# Substitutions in a minibinder against relaxosome protein TraM

Target, TraM: MNDDNSSKRNRVYLTVPFSLLEKVDAHVEKMLEDGESRDTANRSSFVMEMFKLGLRVHENKINKDASEKTLDQKLELIAKNALMNGFIIDAIFGIIKETVDTSKVVRNEMLLDPDWPKEMKERVAGKLLEYFK

Starting binder: SREKIRAVALILMRNIMKLFFISGYLPKEKDGISKEDEDSLIKNMEEIFKRNFFPLLDEEGFKQYKKMFKETYKRYLG

A model of the two together, with the target as the first chain:
């Protein structure tokens, strides 16, 4: 009855430690005490339900890990390019320091203007619409 | 991950901070920028960070931000 590994290949034979079988049997006994029929409250049915649950949990973990890895990969690409922009800023500043006559540089009123953060927010929002339609 | 999001936010903020400090420093002569102009510059910069980047930081991120601010400030305005 439980030895059918040659006909349809939809049976699996496991050696289950007695300590786990005792737990399974205790749960089945409680289910019977709670009024479930022997059609659903038996060793095979309970093990199958635990197998389904374990497989579902395992699959959910794999999907979550894969999704997090993909986001991390994208974040690393963005970070790498942001670091490159920082190095280019440093290089441009070095050039400016060697070529600009600082006695002729005027005060940068734009960045000192308290309205600048609001104006920049509006410009950024407008530009994003071009990329994130 | 939260660590990667924090790192991206800090790197972007550092780039913006460099640009703010460079623009505030270059117009000044030997004595740097006035205290009034420095306060305005920092206020505007941090208003941008408050709106766009601080929500991306955890507690460790704010600790790293404070360190990054001190280091960048010393390089350009200190």
């Amino acid at each position: 009855m439980n030895d059918d590994n040659s006909s349809k290949r939809n049976r699996v034979y496991l050696t289950v430690p007695f300590s786990l079988l005792e737990k399974v049997d205790a749960h089945v006994e409680k289910m019977l005490e709670d009024g479930e029929s022997r059609d659903t409250a038996n060793r095979s049915s309970f093990v199958m339900e635990m197998f389904k649950l374990g497989l579902r949990v395992h699959e959910n973990k794999i999907n979550k890990d894969a999704s997090e890895k993909t986001l991390d990969q994208k974040l690393e690409l963005i970070a790498k390019n942001a670091l490159m922009n920082g190095f280019i800023i440093d290089a441009i500043f070095g050039i400016i320091k060697e070529t600009v006559d600082t006695s002729k540089v005027v005060r940068n009123e734009m960045l000192l203007d308290p309205d600048w953060p609001k104006e920049m927010k509006e410009r950024v929002a407008g530009k994003l619409l071009e990329y994130f339609k | 991950s939260r660590e990667k999001i924090r790192a991206v936010a800090l790197i972007l903020m550092r780039n913006i901070m460099k640009l703010f400090f460079i623009s505030g420093y270059l117009p000044k002569e030997k004595d740097g920028i006035s205290k009034e102009d420095e306060d305005s510059l920092i206020k505007n910069m941090e208003e941008i960070f408050k709106r766009n980047f601080f929500p991306l930081l955890d507690e460790e991120g704010f600790k790293q931000y404070k360190k990054m601010f001190k280091e960048t400030y010393k390089r350009y305005l200190g």

All structures and binding effects described here are computed predictions, not measurements.

## I11W

How does I11W alter the way the binder recognises TraM? Predicted recognition worsens sharply. In the binder's first helix, I11 rests against target A79, A82 and L83. With tryptophan, the binder cannot be placed reliably, perhaps because the ring is too bulky. The starting design remains the current lead.

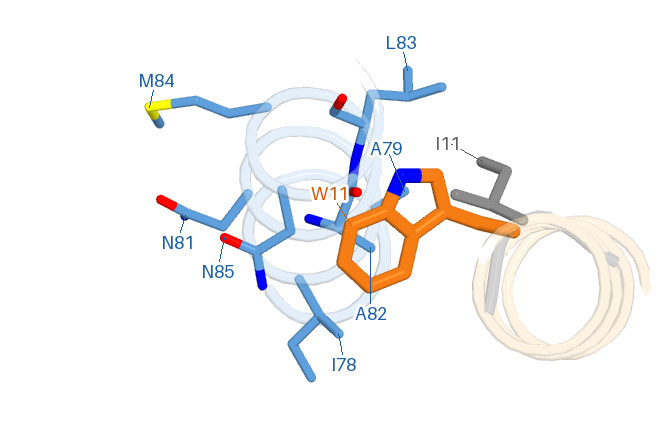
I11W overlaid on the earlier pose, with the old side chain gray, the new one orange and target residues, including A79, A82 and L83, blue. Throughout, dashed lines are the polar contacts of just the one model drawn; a bond that most other predictions lack is treated as absent in the text.

## V8Y

Does the V8Y variant bind more tightly than the current lead? No; predicted binding is weaker. V8, also in the first helix, meets target L75 and A79. Tyrosine may crowd this nonpolar patch, but the variant's placement is too uncertain to confirm that.

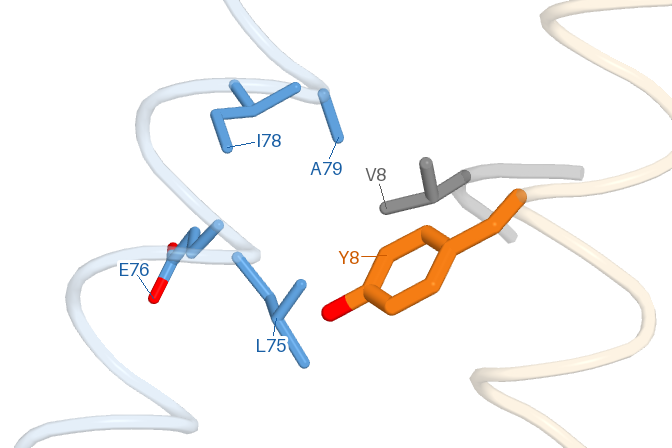
V8Y beside target L75 and A79.

## L12S

Does L12S hurt binding? No, it is predicted to be essentially neutral. First-helix L12 lies against target A82, which serine only grazes, so this contact seems to contribute little. The current lead keeps leucine.

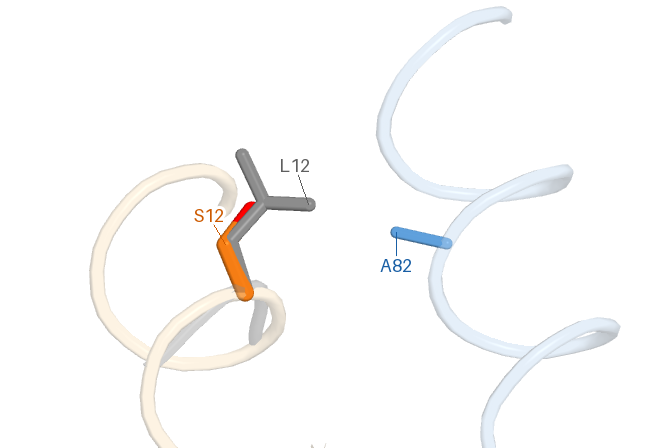
L12S beside target A82.

## R51D

Would you expect R51D to strengthen, weaken or preserve binding? It strengthens binding, by this estimate. In the binder's second helix, R51 puts a positive charge near target K121. Aspartate replaces that repulsion with a salt bridge, the likely source of the gain, while binder I48 picks up target M120. This variant becomes the current lead.

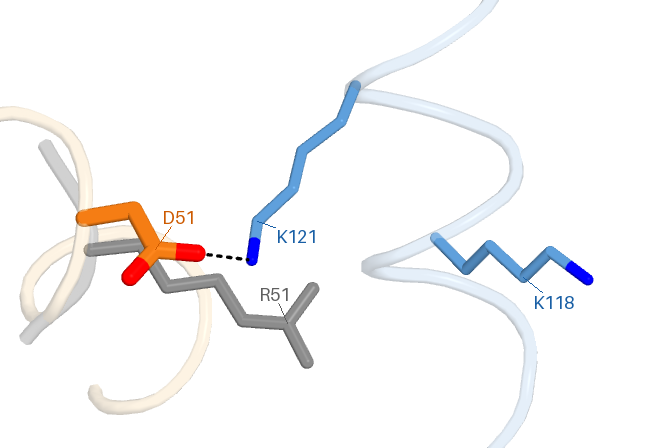
R51D with target K118 and K121.

## E29K

What does E29K do to recognition? Predicted recognition is about unchanged. Binder loop residue E29 touches and hydrogen-bonds to target T102; lysine keeps only the contact. New hydrogen bonds elsewhere, including one from binder K30 to the backbone of target V105, may compensate. The substitution is not carried forward.

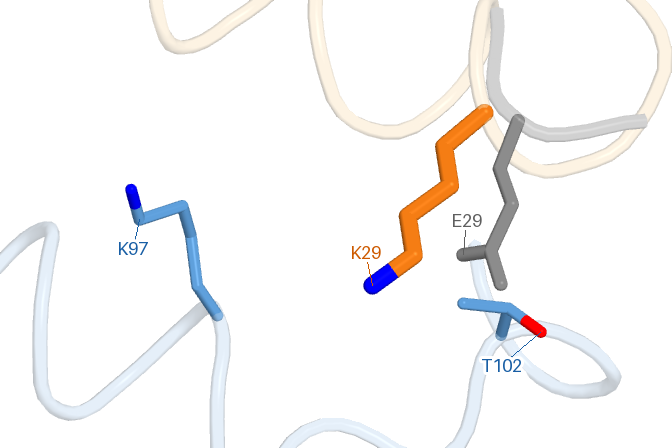
E29K with target K97 and T102.

## E47K

Is binding tighter with E47K? No; it is modelled as weaker. Either side chain reaches target P117 from the second helix, but binder D51 now loses its salt bridge to target K121, and binder I48 loses target M120. A positive charge one turn from D51 plausibly disturbs its pairing. E47 stays.

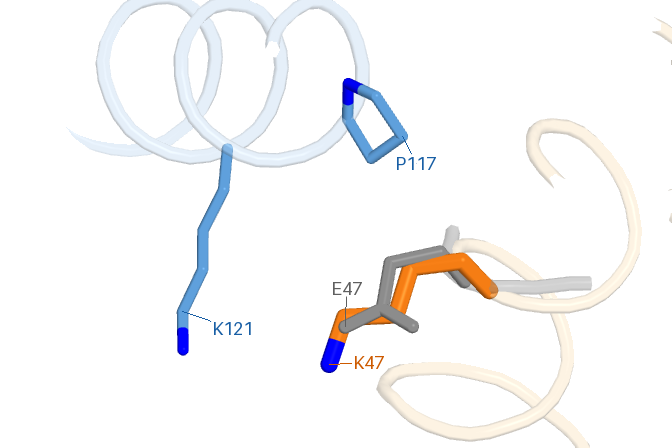
E47K near target P117 and K121.

## K18N

Is there a binding cost to K18N? Yes, predicted binding suffers. From the first helix, K18 lays its long side chain against target I89 and forms a salt bridge with target D90. Short, neutral asparagine merely brushes D90, and losing both interactions probably explains the decline. K18 stays.

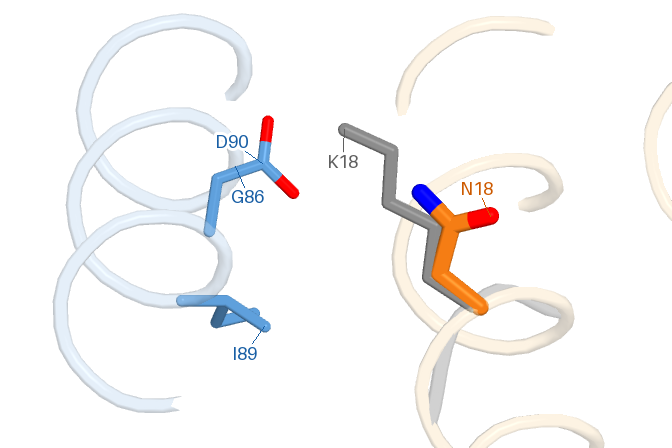
K18N with target G86, I89 and D90.

## S1Y

What is your best estimate of the effect of S1Y? Binding is expected to weaken. At the binder's N-terminus, the backbone of S1 hydrogen-bonds to target D72. Tyrosine exchanges that bond for contact with target L71, apparently a poor trade, and binder E29 slips from target T102. S1 stays.

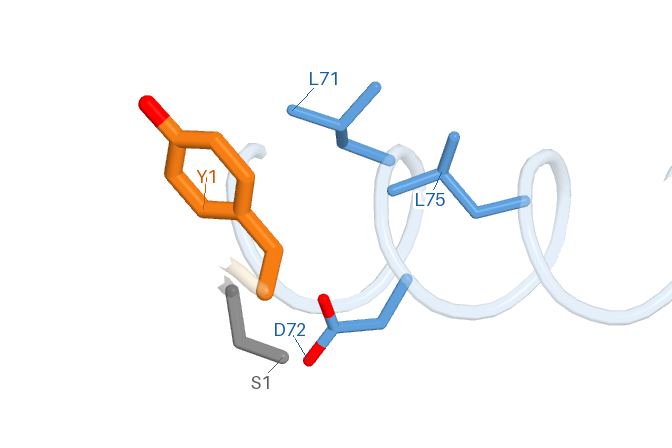
S1Y near target L71, D72 and L75.

## N44R

How does N44R change recognition? Computed recognition worsens. Second-helix N44 hydrogen-bonds to the target backbone at L111 and D113 and touches target P117. Arginine adds contact with target D113 and P114 but loses the D113 hydrogen bond. The compact amide seems better matched to this stretch of backbone, and is retained.

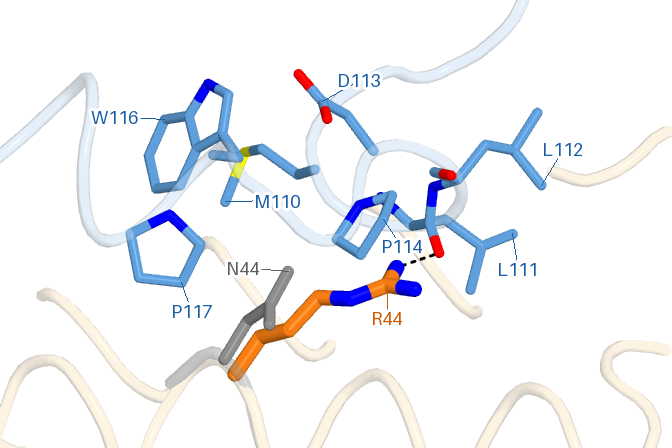
N44R with target L111, D113, P114 and P117.

## L12W

Does the L12W variant hold TraM more tightly than the current lead? No, predicted binding is essentially unchanged. Tryptophan sits against target A82 as leucine does, gaining no further partner. Together with L12S, this suggests a position tolerant of size. Leucine stays.

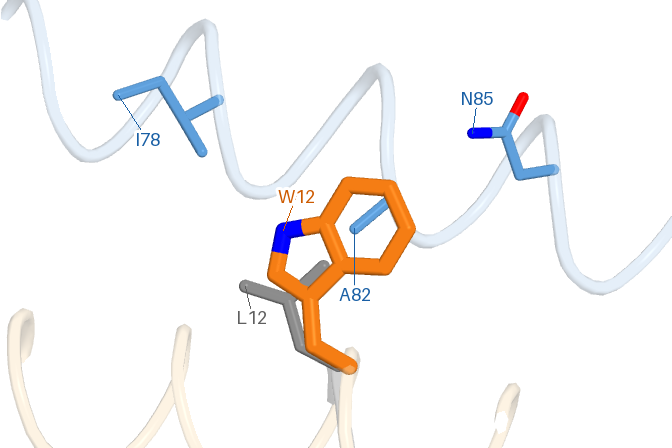
L12W beside target I78, A82 and N85.

## S23Y

Would S23Y harm binding? No, it is predicted to help. Late in the first helix, S23 scarcely reaches target L111. Tyrosine extends across target loop residue N108 and neighbouring L111 and L112, and hydrogen-bonds to the N108 backbone. A large ring with a polar tip appears to suit this mix of leucines and exposed backbone. S23Y joins R51D in the current lead.

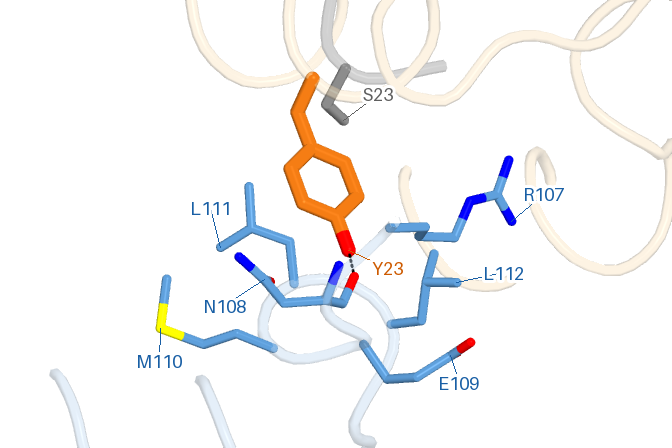
S23Y with target N108, L111 and L112.

## I11A

Does I11A strengthen, weaken or preserve binding? It weakens binding greatly, by this estimate. In the current lead, I11 contacts target A82 and L83; alanine keeps only L83. Binder K4 also loses a salt bridge to target D72, and new contacts by binder V8 and N15 evidently fail to compensate. With I11W, this suggests that position 11 needs a medium-sized hydrophobic residue. Isoleucine stays.

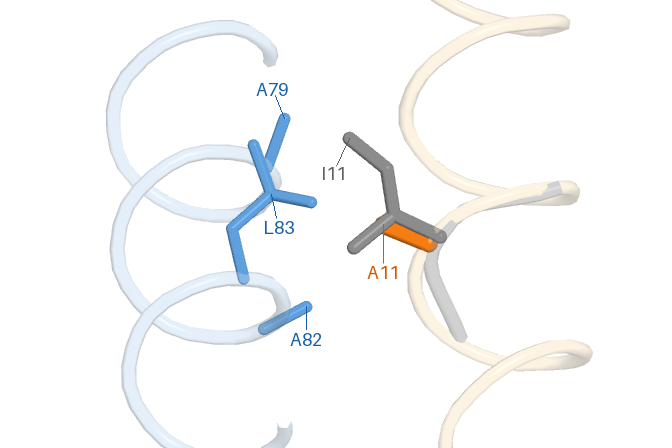
I11A beside target A79, A82 and L83.

## Y23A

How does Y23A affect recognition of TraM? Recognition is predicted to worsen. Alanine only skims target N108 and L111, giving up the L112 contact and the hydrogen bond to the N108 backbone. This supports keeping tyrosine, though it does not separate the value of packing from that of hydrogen bonding.

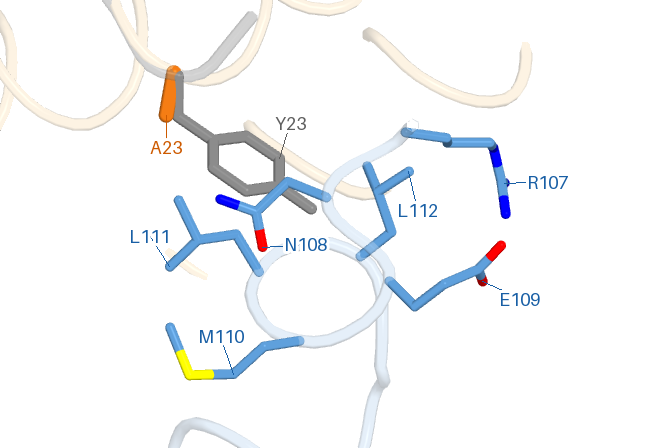
Y23A with target N108, L111 and L112.

## Y23D

Does Y23D give tighter binding than the current lead? No; computed binding is weaker. Aspartate forms a salt bridge with target R107, hydrogen-bonds to it through its own backbone, and still touches target L111. These interactions apparently cannot replace tyrosine's hold on target N108 and L112, so Y23 stays.

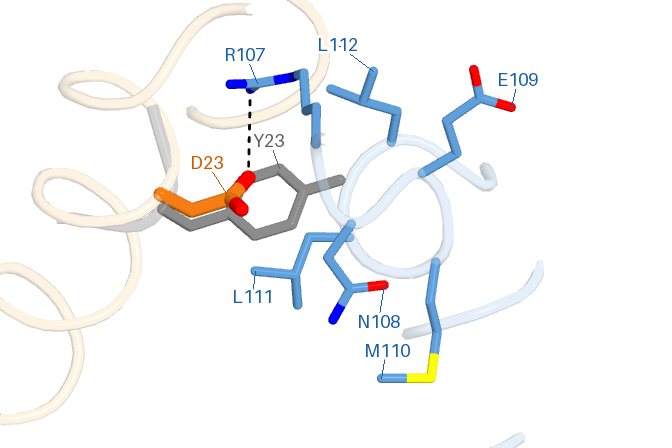
Y23D with target R107, N108, L111 and L112.

## P27F

Does binding suffer with P27F? No, it is expected to improve. At the end of the first helix, P27 makes only glancing contact with target T102, V105 and R107. Phenylalanine settles against target V105, R107 and N108, probably covering more of this loop. Binder Y23 also gains hydrogen bonds to target N108 and the L111 backbone, while losing L112. P27F enters the current lead.

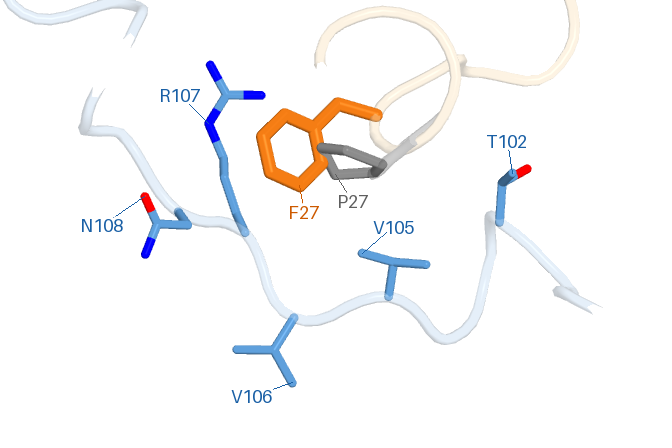
P27F with target V105, R107 and N108.

## D37E

Would you estimate that D37E strengthens, weakens or preserves binding? It weakens binding, according to the prediction. Second-helix D37 forms a salt bridge with target R107 and touches target L112. Glutamate keeps both, but its extra methylene brings the negative charge near target E109, a likely repulsion. The contacts of binder Y23 and F27 also shift. D37 stays.

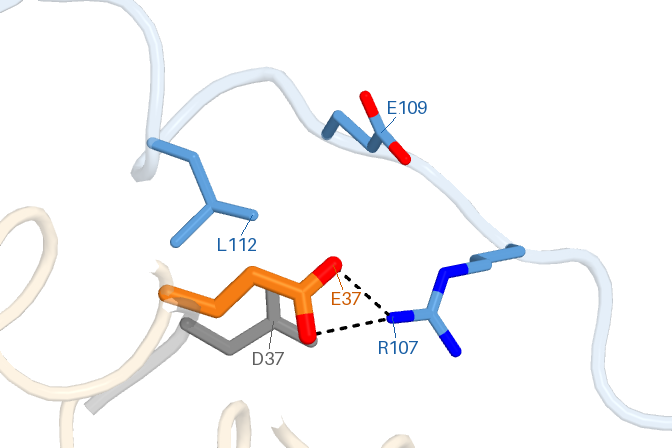
D37E with target R107, E109 and L112.

## L26N

How does L26N alter recognition? Modelled recognition becomes far worse. Near the end of the first helix, L26 leans on target V105. Asparagine makes only faint contact with target I96, V100, T102 and V105, while binder Y25 loses T102 and binder F27 loses V105. A polar amide probably suits this largely hydrophobic patch poorly. L26 stays.

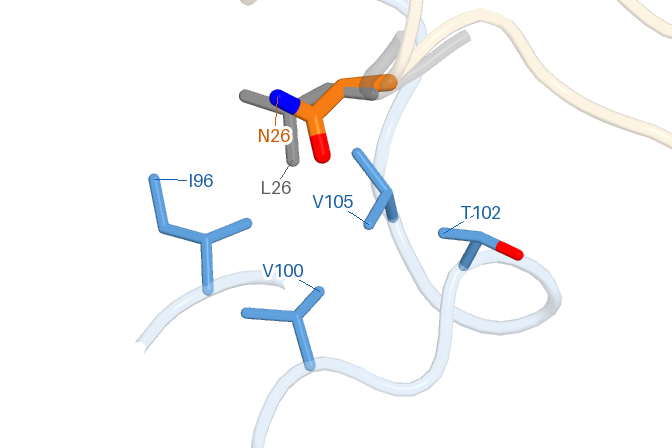
L26N among target I96, V100, T102 and V105.

## S23Y/P27F/R51D

The best design overall carries S23Y/P27F/R51D and is predicted to bind far better than the starting design, with a confidently modelled interface.

Final binder: SREKIRAVALILMRNIMKLFFIYGYLFKEKDGISKEDEDSLIKNMEEIFKDNFFPLLDEEGFKQYKKMFKETYKRYLG

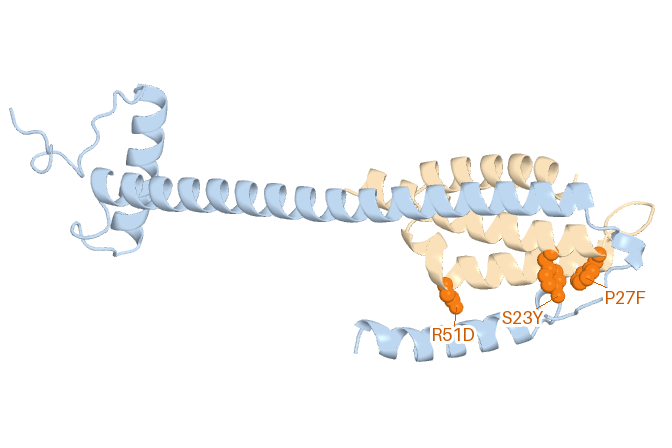
The final complex, with TraM pale blue, the binder pale orange and the S23Y/P27F/R51D side chains as orange spheres.

Along the target helix spanning D72 to D90, the predictions favor modest hydrophobic side chains at binder V8 and I11, a long cation at binder K18 facing D90, and serine at position 1, by D72. Binder position 12 accepts both small and large residues.

Around target V105 to L112, they favor a binder cluster of hydrogen-bonding, aromatic Y23 with hydrophobic L26 and F27. In the binder's second helix, they favor short acids at D37 and D51, opposite target R107 and K121, and the compact amide of binder N44 against the target backbone.

On the binder, the predictions argue against large rings at 1, 8 or 11, shrinking 11 or 23, a polar amide at 18 or 26, a longer acid at 37, and positive charge at 44, 47 or 51.